Client: The target is holo-[acyl-carrier-protein] synthase from Vibrio cholerae serotype O1.

Target sequence: MIVGLGTDIAEIERVEKALARSGENFARRILTDSELEQFHASKQQGRFLAKRFAAKEAASKALGTGIAQGVTFHDFTISHDKLGKPLLILSGQAAELASQLQVENIHLSISDERHYAMATVILERR

Starting binder: GGSSFFDFSEFDFNNPEGIKAMLEMMKQMMAQVDKDPGLEKADKKAFKKHLKEAMKLIKKVLKKQ

Co-folded model of the target and the binder:
């Protein structure tokens, strides 16, 4: 049973401009500590950040709140399995809302191209 | 940004008609992407591919239910 769906698009150039203006402070607002380590190792930091921004916005929309009502970017951590499939890990208020929705499985898809990163999150319960 | 095109928070996922409306909206978004003069060809292709993959995943999840 689907209990939430969100999708989002981030313009990579806007993310790159925000990163150039505010530096690592902008990245820290979006990324968890484990993700910041990966960000520093990335050869395409703006694209890396745009993908995570889009994924976390999509996840927050799937929960029904957006980044609001106590849900923050740090409530979401994107990791990958052995095959490179993106995984979404919830904590804090996002995890509490997911528990209230009885979410048992989270589907995350991330895509990017020349100018845009896009993400879709589907929340499933049995 | 320009994320307002992809807000599905108002759809009723517990109603088969709500799911149909959601999938139809995604088809309309792909058509709207094709008509957007501000998008380059590669970006249009990527948006449509992403939306098609999302729709396929939605249908797969619904088939299990």
């Amino acid at each position: 049973m689907i209990v939430g769906l969100g999708t989002d698009i981030a313009e990579i150039e806007r993310v790159e401009k925000a990163l150039a203006r505010s530096g690592e402070n902008f990245a820290r607002r979006i990324l968890t500590d484990s993700e910041l380590e990966q960000f520093h190792a990335s050869k395409q930091q703006g694209r890396f950040l745009a993908k995570r921004f889009a994924a976390k916005e999509a996840a927050s929309k799937a929960l029904g709140t957006g980044i609001a009502q106590g849900v923050t970017f740090h409530d979401f951590t994107i990791s990958h399995d052995k095959l490179g499939k993106p995984l979404l890990i919830l904590s804090g208020q996002a995890a509490e809302l997911a528990s209230q929705l009885q979410v048992e499985n989270i589907h995350l898809s991330i895509s990017d191209e020349r100018h845009y990163a896009m993400a879709t999150v589907i929340l499933e319960r049995r | 940004g320009g994320s307002s095109f992809f807000d599905f928070s108002e759809f009723d996922f517990n109603n088969p008609e709500g799911i149909k409306a959601m999938l139809e909206m995604m088809k309309q978004m792909m058509a709207q992407v094709d008509k957007d003069p501000g998008l380059e060809k590669a970006d249009k292709k990527a948006f449509k591919k992403h939306l098609k993959e999302a729709m396929k995943l939605i249908k797969k999840v619904l088939k299990k239910q």

Consultant: The structures and binding outcomes here are all computed predictions, not measurements.

Client: I'm thinking about A46M for the binder. Is it worth it?

Consultant: Probably, yes. A large gain in binding is predicted. In the binder's second helix, A46 touches only the target's E113, whereas methionine also reaches S111, D112 and Y116. Its long, flexible side chain likely fills space that alanine leaves empty. This candidate becomes the reference, the best design so far, on which further mutations are made.

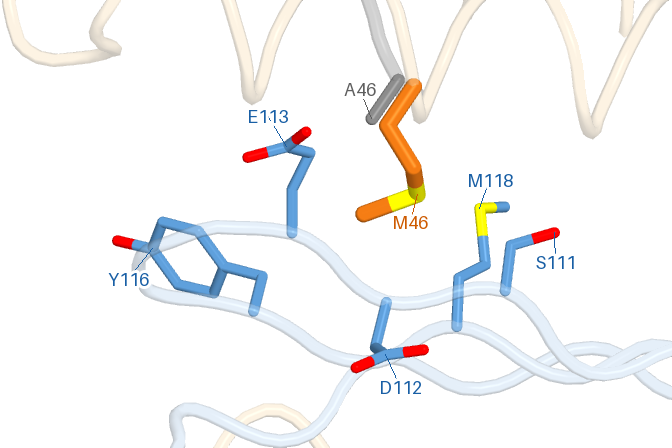
A46M beside target S111, D112, E113, Y116 and M118, with the old side chain gray, the new one orange and target residues blue. Only one of the repeated predictions is pictured each time, with dashes for its possible hydrogen bonds; the text follows the consensus of the predictions, so the two can differ.

Client: How does L51V/Q65Y affect the favourability of binding?

Consultant: It is predicted to go down. Shortening binder L51 to valine nearly removes its contact with target M118. At the binder's tip, Y65 keeps touching target M1 and adds hydrogen bonds to E124 and the backbones of M1 and R125. These may not repay the lost hydrophobic packing, though neither mutation is tested alone.

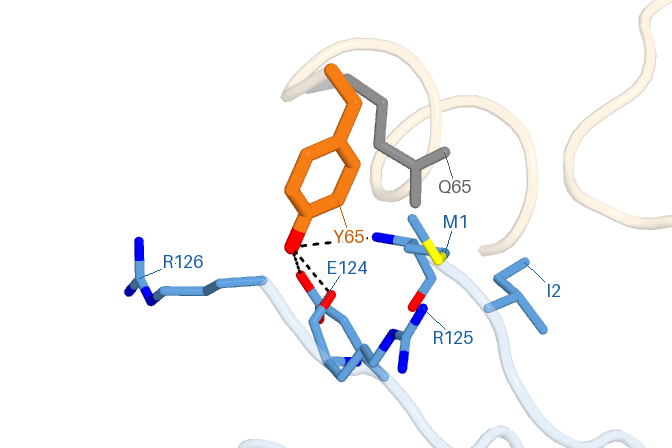
Q65Y with target M1, I2, E124, R125 and R126.

Client: Rank H50E/A54I against the reference. Which binds more strongly?

Consultant: The reference, by a wide predicted margin. Binder H50, in the second helix, lies across two target strands, at S109 to S111 and M118 to T120, and hydrogen-bonds to S111 and T120. Glutamate bonds to S109 and S111 but covers less of that surface. Binder I54 meets target T120, just as alanine does. Losing the ring's fit is a plausible cause, but the bulkier isoleucine may contribute.

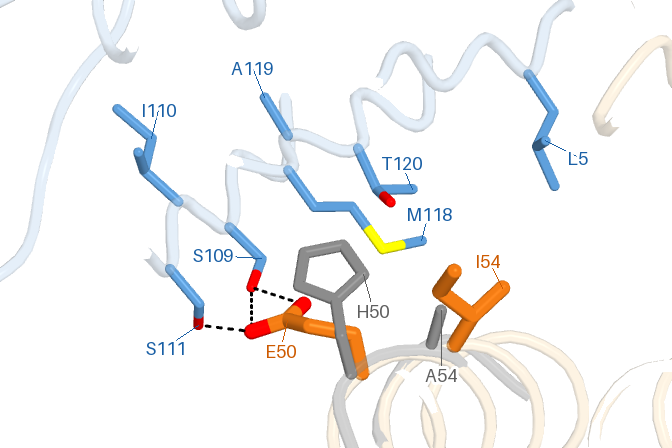
H50E/A54I with target L5, S109 to S111 and M118 to T120.

Client: Frankly, is H50F/L62V good or bad news for binding?

Consultant: Bad news: predicted binding suffers greatly. Phenylalanine cannot make histidine's hydrogen bonds, and it sits against target T7, I9 and M118 in a shifted pose. Near the end of the helix, binder V62 loses leucine's contact with target I2. An aromatic ring alone may not suffice at position 50, although the two effects are entangled.

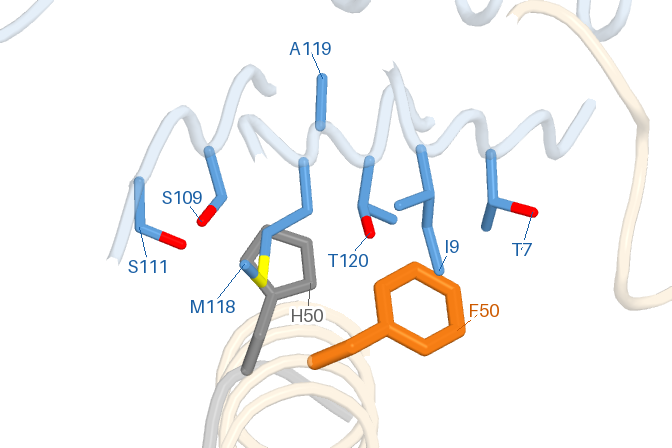
H50F with target T7, I9, S109, S111 and M118 to T120.

Client: Is F13L/E40K an improvement or a regression?

Consultant: A regression in predicted binding. Both positions lie in binder loops. F13 covers target I2 through L5, and leucine no longer reaches L5. Binder E40 has a salt bridge to target R114 and a hydrogen bond to H115, and the positively charged lysine keeps neither. Either loss could matter.

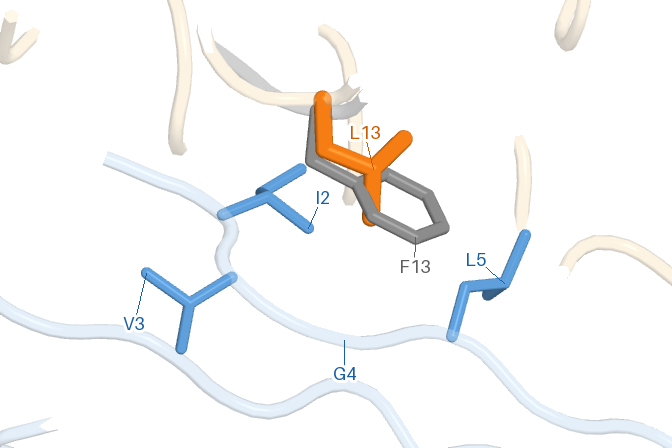
F13L with target I2, V3, G4 and L5.

Client: Compared with the reference, does H50L improve binding?

Consultant: No, predicted binding declines sharply. Leucine contacts only target I9 and M118, the hydrogen bonds to S111 and T120 disappear, and the binder changes position. This single mutation isolates position 50 and suggests that hydrophobic bulk cannot replace a flat ring able to pair with those hydroxyl-bearing residues.

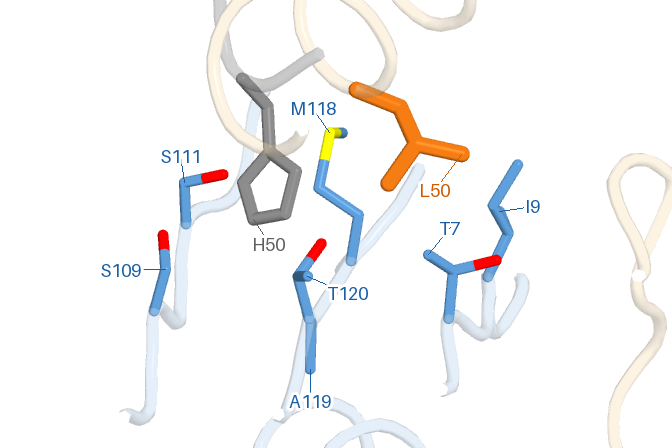
H50L with target T7, I9, S109, S111 and M118 to T120.

Client: Would F47A be worth making?

Consultant: Probably not; binding is predicted to fall. From the second helix, binder F47 rests against target I9, Y116 and M118, while alanine only grazes M118. That largely nonpolar patch appears to need a large side chain covering it, and new hydrogen bonds to the target backbone elsewhere do not make up the difference.

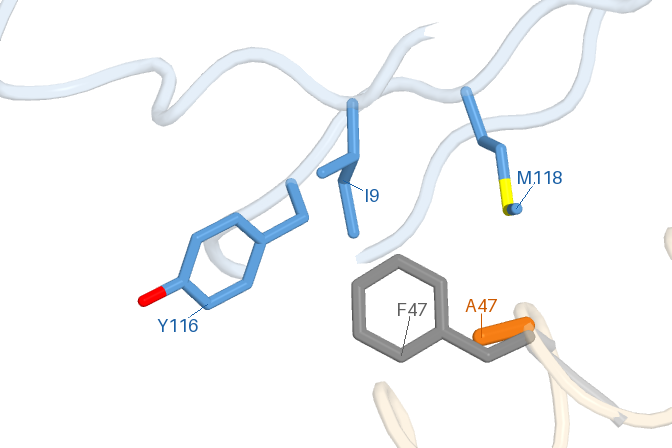
F47A with target I9, Y116 and M118.

Client: What does H50M do to the favourability of binding?

Consultant: It drops steeply in the prediction. This candidate has no reliable placement on the target, so its contacts cannot be described. Methionine offers neither histidine's ring nor its hydrogen-bonding nitrogens, which fits the idea that H50 helps seat the binder.

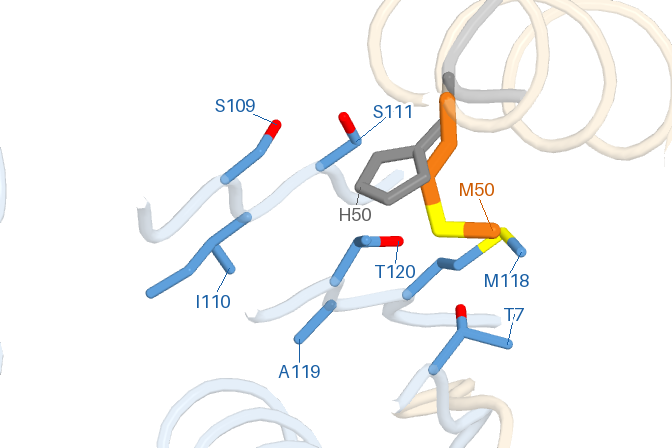
H50M laid onto the reference's pose, with target T7, S109 to S111 and M118 to T120.

Client: Which binds more strongly, F6L/I58N or the reference?

Consultant: The reference is predicted to be far stronger. In the binder's opening loop, F6 contacts target T7, I9 and M118, and its backbone hydrogen-bonds to target K61. Leucine merely brushes T7 and K61. In the second helix, binder I58 meets target I2, L5 and I122, but polar asparagine keeps only I2. Two hydrophobic contact areas shrink together, so their shares of the loss are unknown.

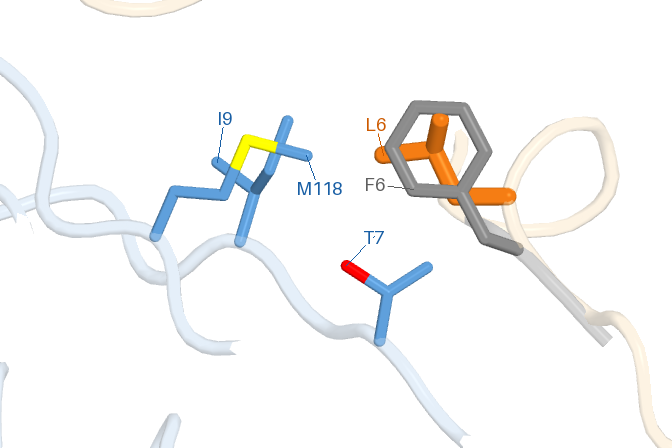
F6L with target T7, I9 and M118.

Client: Is N14T/V61A good or bad news?

Consultant: Bad news: binding is expected to weaken. Binder loop position 14 only skims target M1 and I2 with either side chain. Trimming binder V61 keeps its contact with target I2 but loses E124, and the salt bridge from binder K64 to E124 goes too. That makes V61A the likelier cause, without proving it.

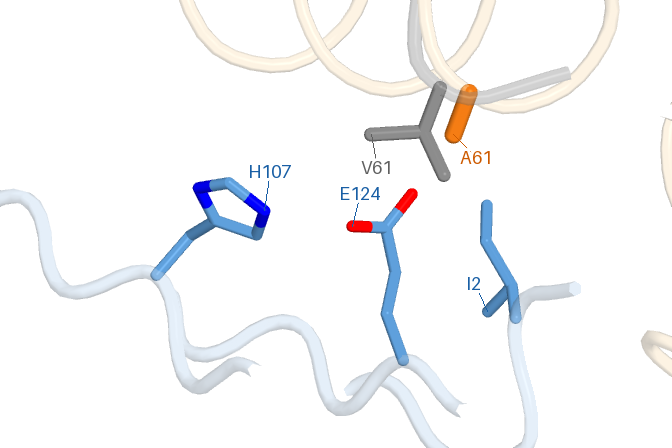
V61A with target I2, H107 and E124.

Client: In terms of binding, is V33I/H50E a step forward or back?

Consultant: A predicted step back. Binder position 33, in the first helix, has no lasting target contact either way. E50 again bonds to target S109 and S111 while giving up I110, A119 and T120, suggesting that hydrogen bonds alone cannot replace histidine's fit. The decline is milder than with H50E/A54I, so the accompanying mutations seem to matter too.

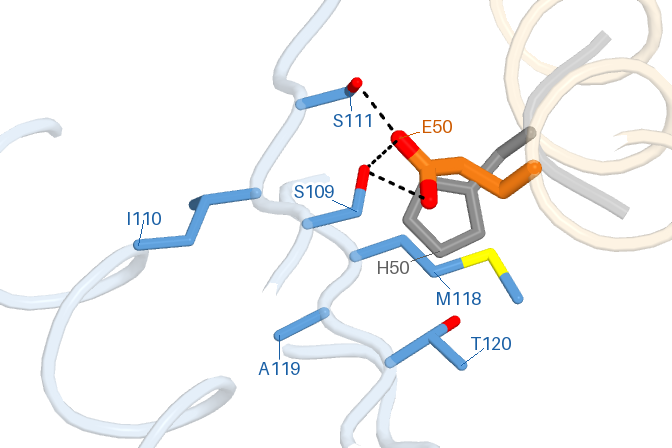
H50E with target S109 to S111 and M118 to T120.

Client: Does the L39R/A54F candidate bind better than the reference?

Consultant: No, computed binding declines. Binder loop position 39 touches target Y116 as either leucine or arginine. Binder F54 extends beyond target T120 to L5 and I122, while binder F13 loses target G4 and binder E40 loses its hydrogen bond to target H115. The ring may crowd the interface, but the contacts give no clear explanation.

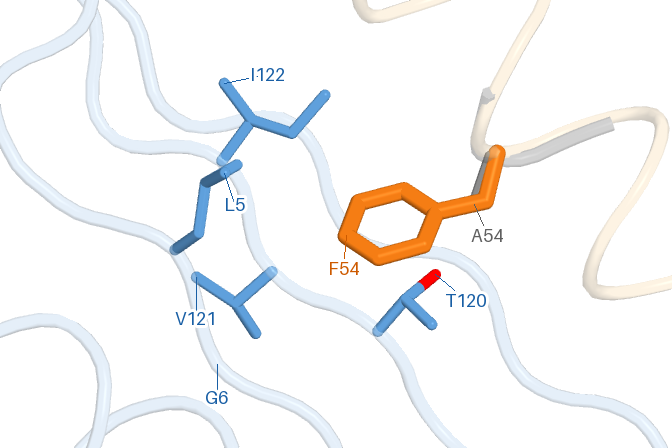
A54F with target L5, G6, T120, V121 and I122.

Client: What about F6Q/H50R? Is that worth it?

Consultant: Probably not; a large fall in binding is predicted. No dependable bound arrangement emerges, so the new contacts are unknown. Glutamine replaces the binder ring lying on target T7, I9 and M118, and arginine puts a long, charged chain where histidine fits against the strands. Either could unseat the binder.

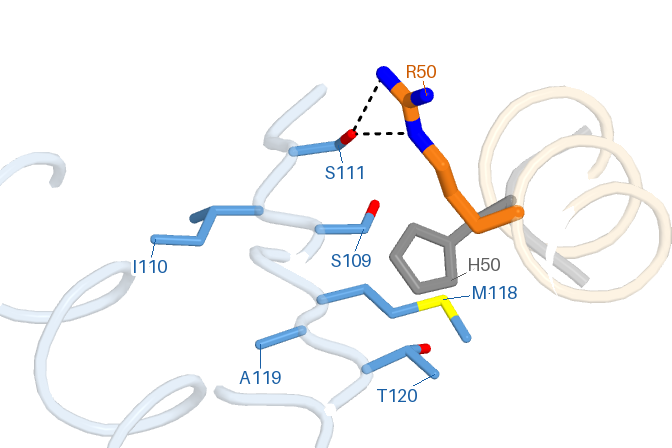
H50R with target S109 to S111 and M118 to T120.

Client: How is the favourability of binding affected by M46F/H50R?

Consultant: It is predicted to go far down, again without a trustworthy pose. Rigid phenylalanine may not follow target S111 to E113 as methionine does. However, this candidate shares H50R with the previous one, so it says little about phenylalanine at binder position 46.

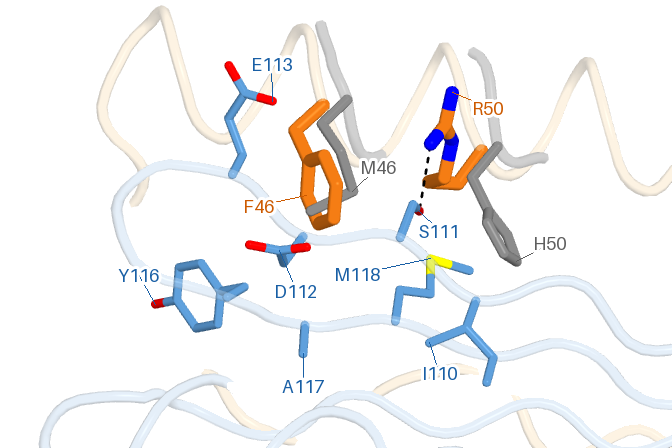
M46F/H50R with target I110 to E113 and Y116 to M118.

Client: How does D43F/V61I rank against the reference?

Consultant: The candidate appears stronger in the prediction. Early in the second helix, binder D43 hydrogen-bonds to the backbone of target R114 and H115. Phenylalanine gives up those bonds, keeps Y116 and reaches I9, plausibly covering the nonpolar patch better. Binder I61 contacts target I2 and E124, as valine does. Elsewhere, binder M26 gains target L5, while binder E40 loses its salt bridge and sits near the like-charged target E113. Neither mutation can take sole credit, and both join A46M in the new reference.

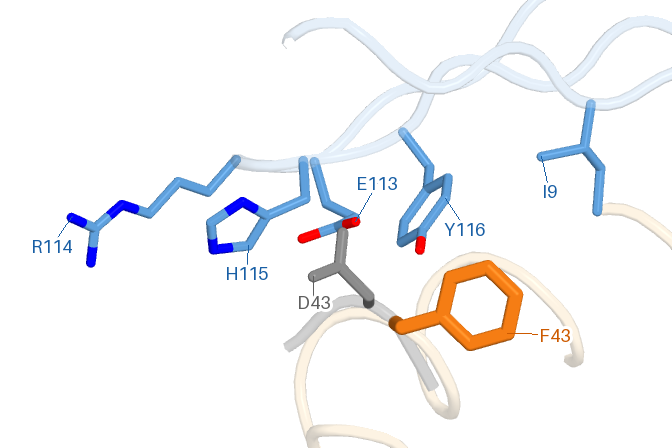
D43F with target I9 and E113 to Y116.

Client: Is I58F good or bad news for binding?

Consultant: It's neutral news: predicted binding is about the same. Binder F58 retains isoleucine's contacts with target I2 and I122 but loses L5. Gains elsewhere, such as binder L62 meeting target I2, may balance the losses. The position seems to tolerate a larger hydrophobic residue, and the reference keeps I58.

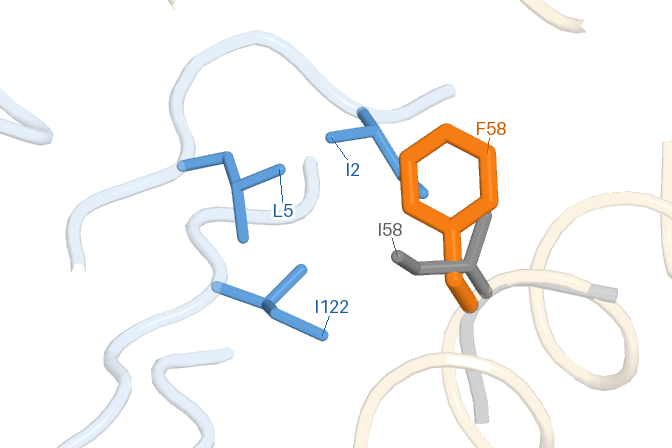
I58F with target I2, L5 and I122.

Client: Is F43I an improvement or a regression over the reference?

Consultant: A large regression in modelled binding. Isoleucine still touches target Y116 but misses I9. Binder F47 also loses I9, and binder M26 loses target L5. Since only one residue changes, hydrophobicity alone seems insufficient at position 43. The ring's reach probably matters, and isoleucine's branching near the backbone may suit this spot poorly.

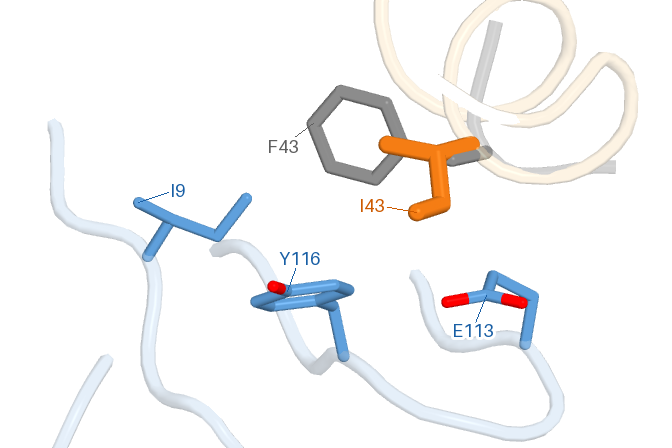
F43I with target I9, E113 and Y116.

Client: Does G2D improve binding over the reference?

Consultant: No, predicted binding is on a par. Near the binder's N-terminus, both glycine and aspartate make only glancing contact with target D8 and K61. The added charge is probably too peripheral to matter, and the mutation is not kept.

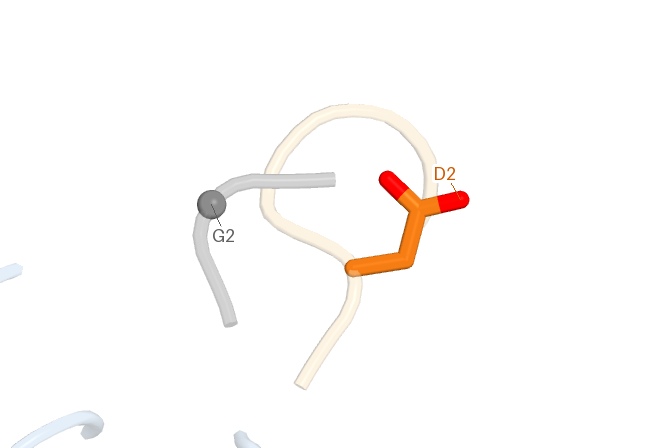
G2D with the old binder laid onto the new pose and no target residue close enough to draw.

Client: I'm considering M46V/Q65Y. Is it worthwhile?

Consultant: Probably not; binding is predicted to fall a long way. Binder V46 still meets target S111, D112 and E113, but touches Y116 in place of M118, which methionine reaches in the current reference. Binder Y65 again hydrogen-bonds to target E124 and the R125 backbone. Shorter valine may fill the site less well, but the contacts hardly explain so large a drop, and Q65Y could contribute.

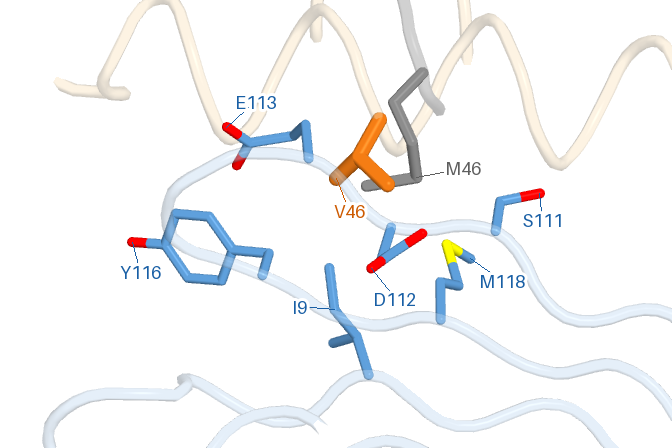
M46V with target I9, S111 to E113, Y116 and M118.

Client: Which design comes out best overall?

Consultant: The one carrying D43F/A46M/V61I. It is predicted to bind far better than the start, with a confidently modelled interface.

Its sequence is: GGSSFFDFSEFDFNNPEGIKAMLEMMKQMMAQVDKDPGLEKAFKKMFKKHLKEAMKLIKKILKKQ

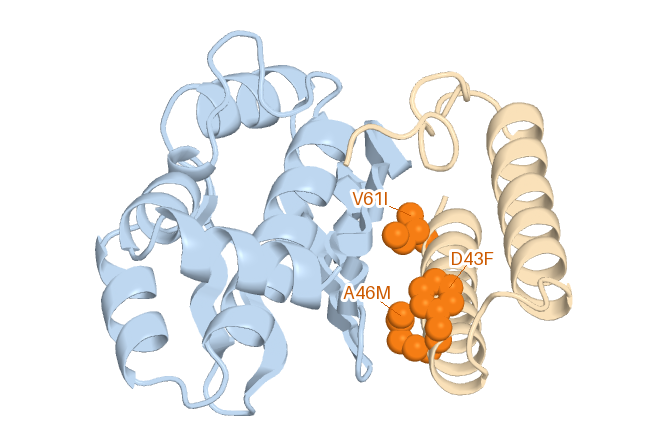
The whole final complex, with the target pale blue, the binder pale orange and the side chains of D43F/A46M/V61I as orange spheres.

Client: So what does this target want from a binder?

Consultant: The predictions favour hydrophobic coverage of the target's strands around a well-fitted polar residue, binder H50, which hydrogen-bonds to target S111 and T120. Nearby, they favour flexible methionine at binder position 46, along target S111 to E113 and M118, and phenylalanines at 43 and 47, over the target patch of I9, Y116 and M118.

Further along the helix, isoleucine or phenylalanine at 58 suits target I2 and I122. With less certainty, because the mutations come in pairs, the predictions favour leucine at 51, small alanine at 54, isoleucine or valine at 61, and the binder's loop rings F6 and F13 against the target's first strand.

Above all, they argue against replacing H50, and also against isoleucine at 43 and short side chains at 46 or 47. Extra hydrogen bonds are no guarantee: both candidates with Q65Y add some yet lose predicted binding, while D43F/V61I gives some up and gains it.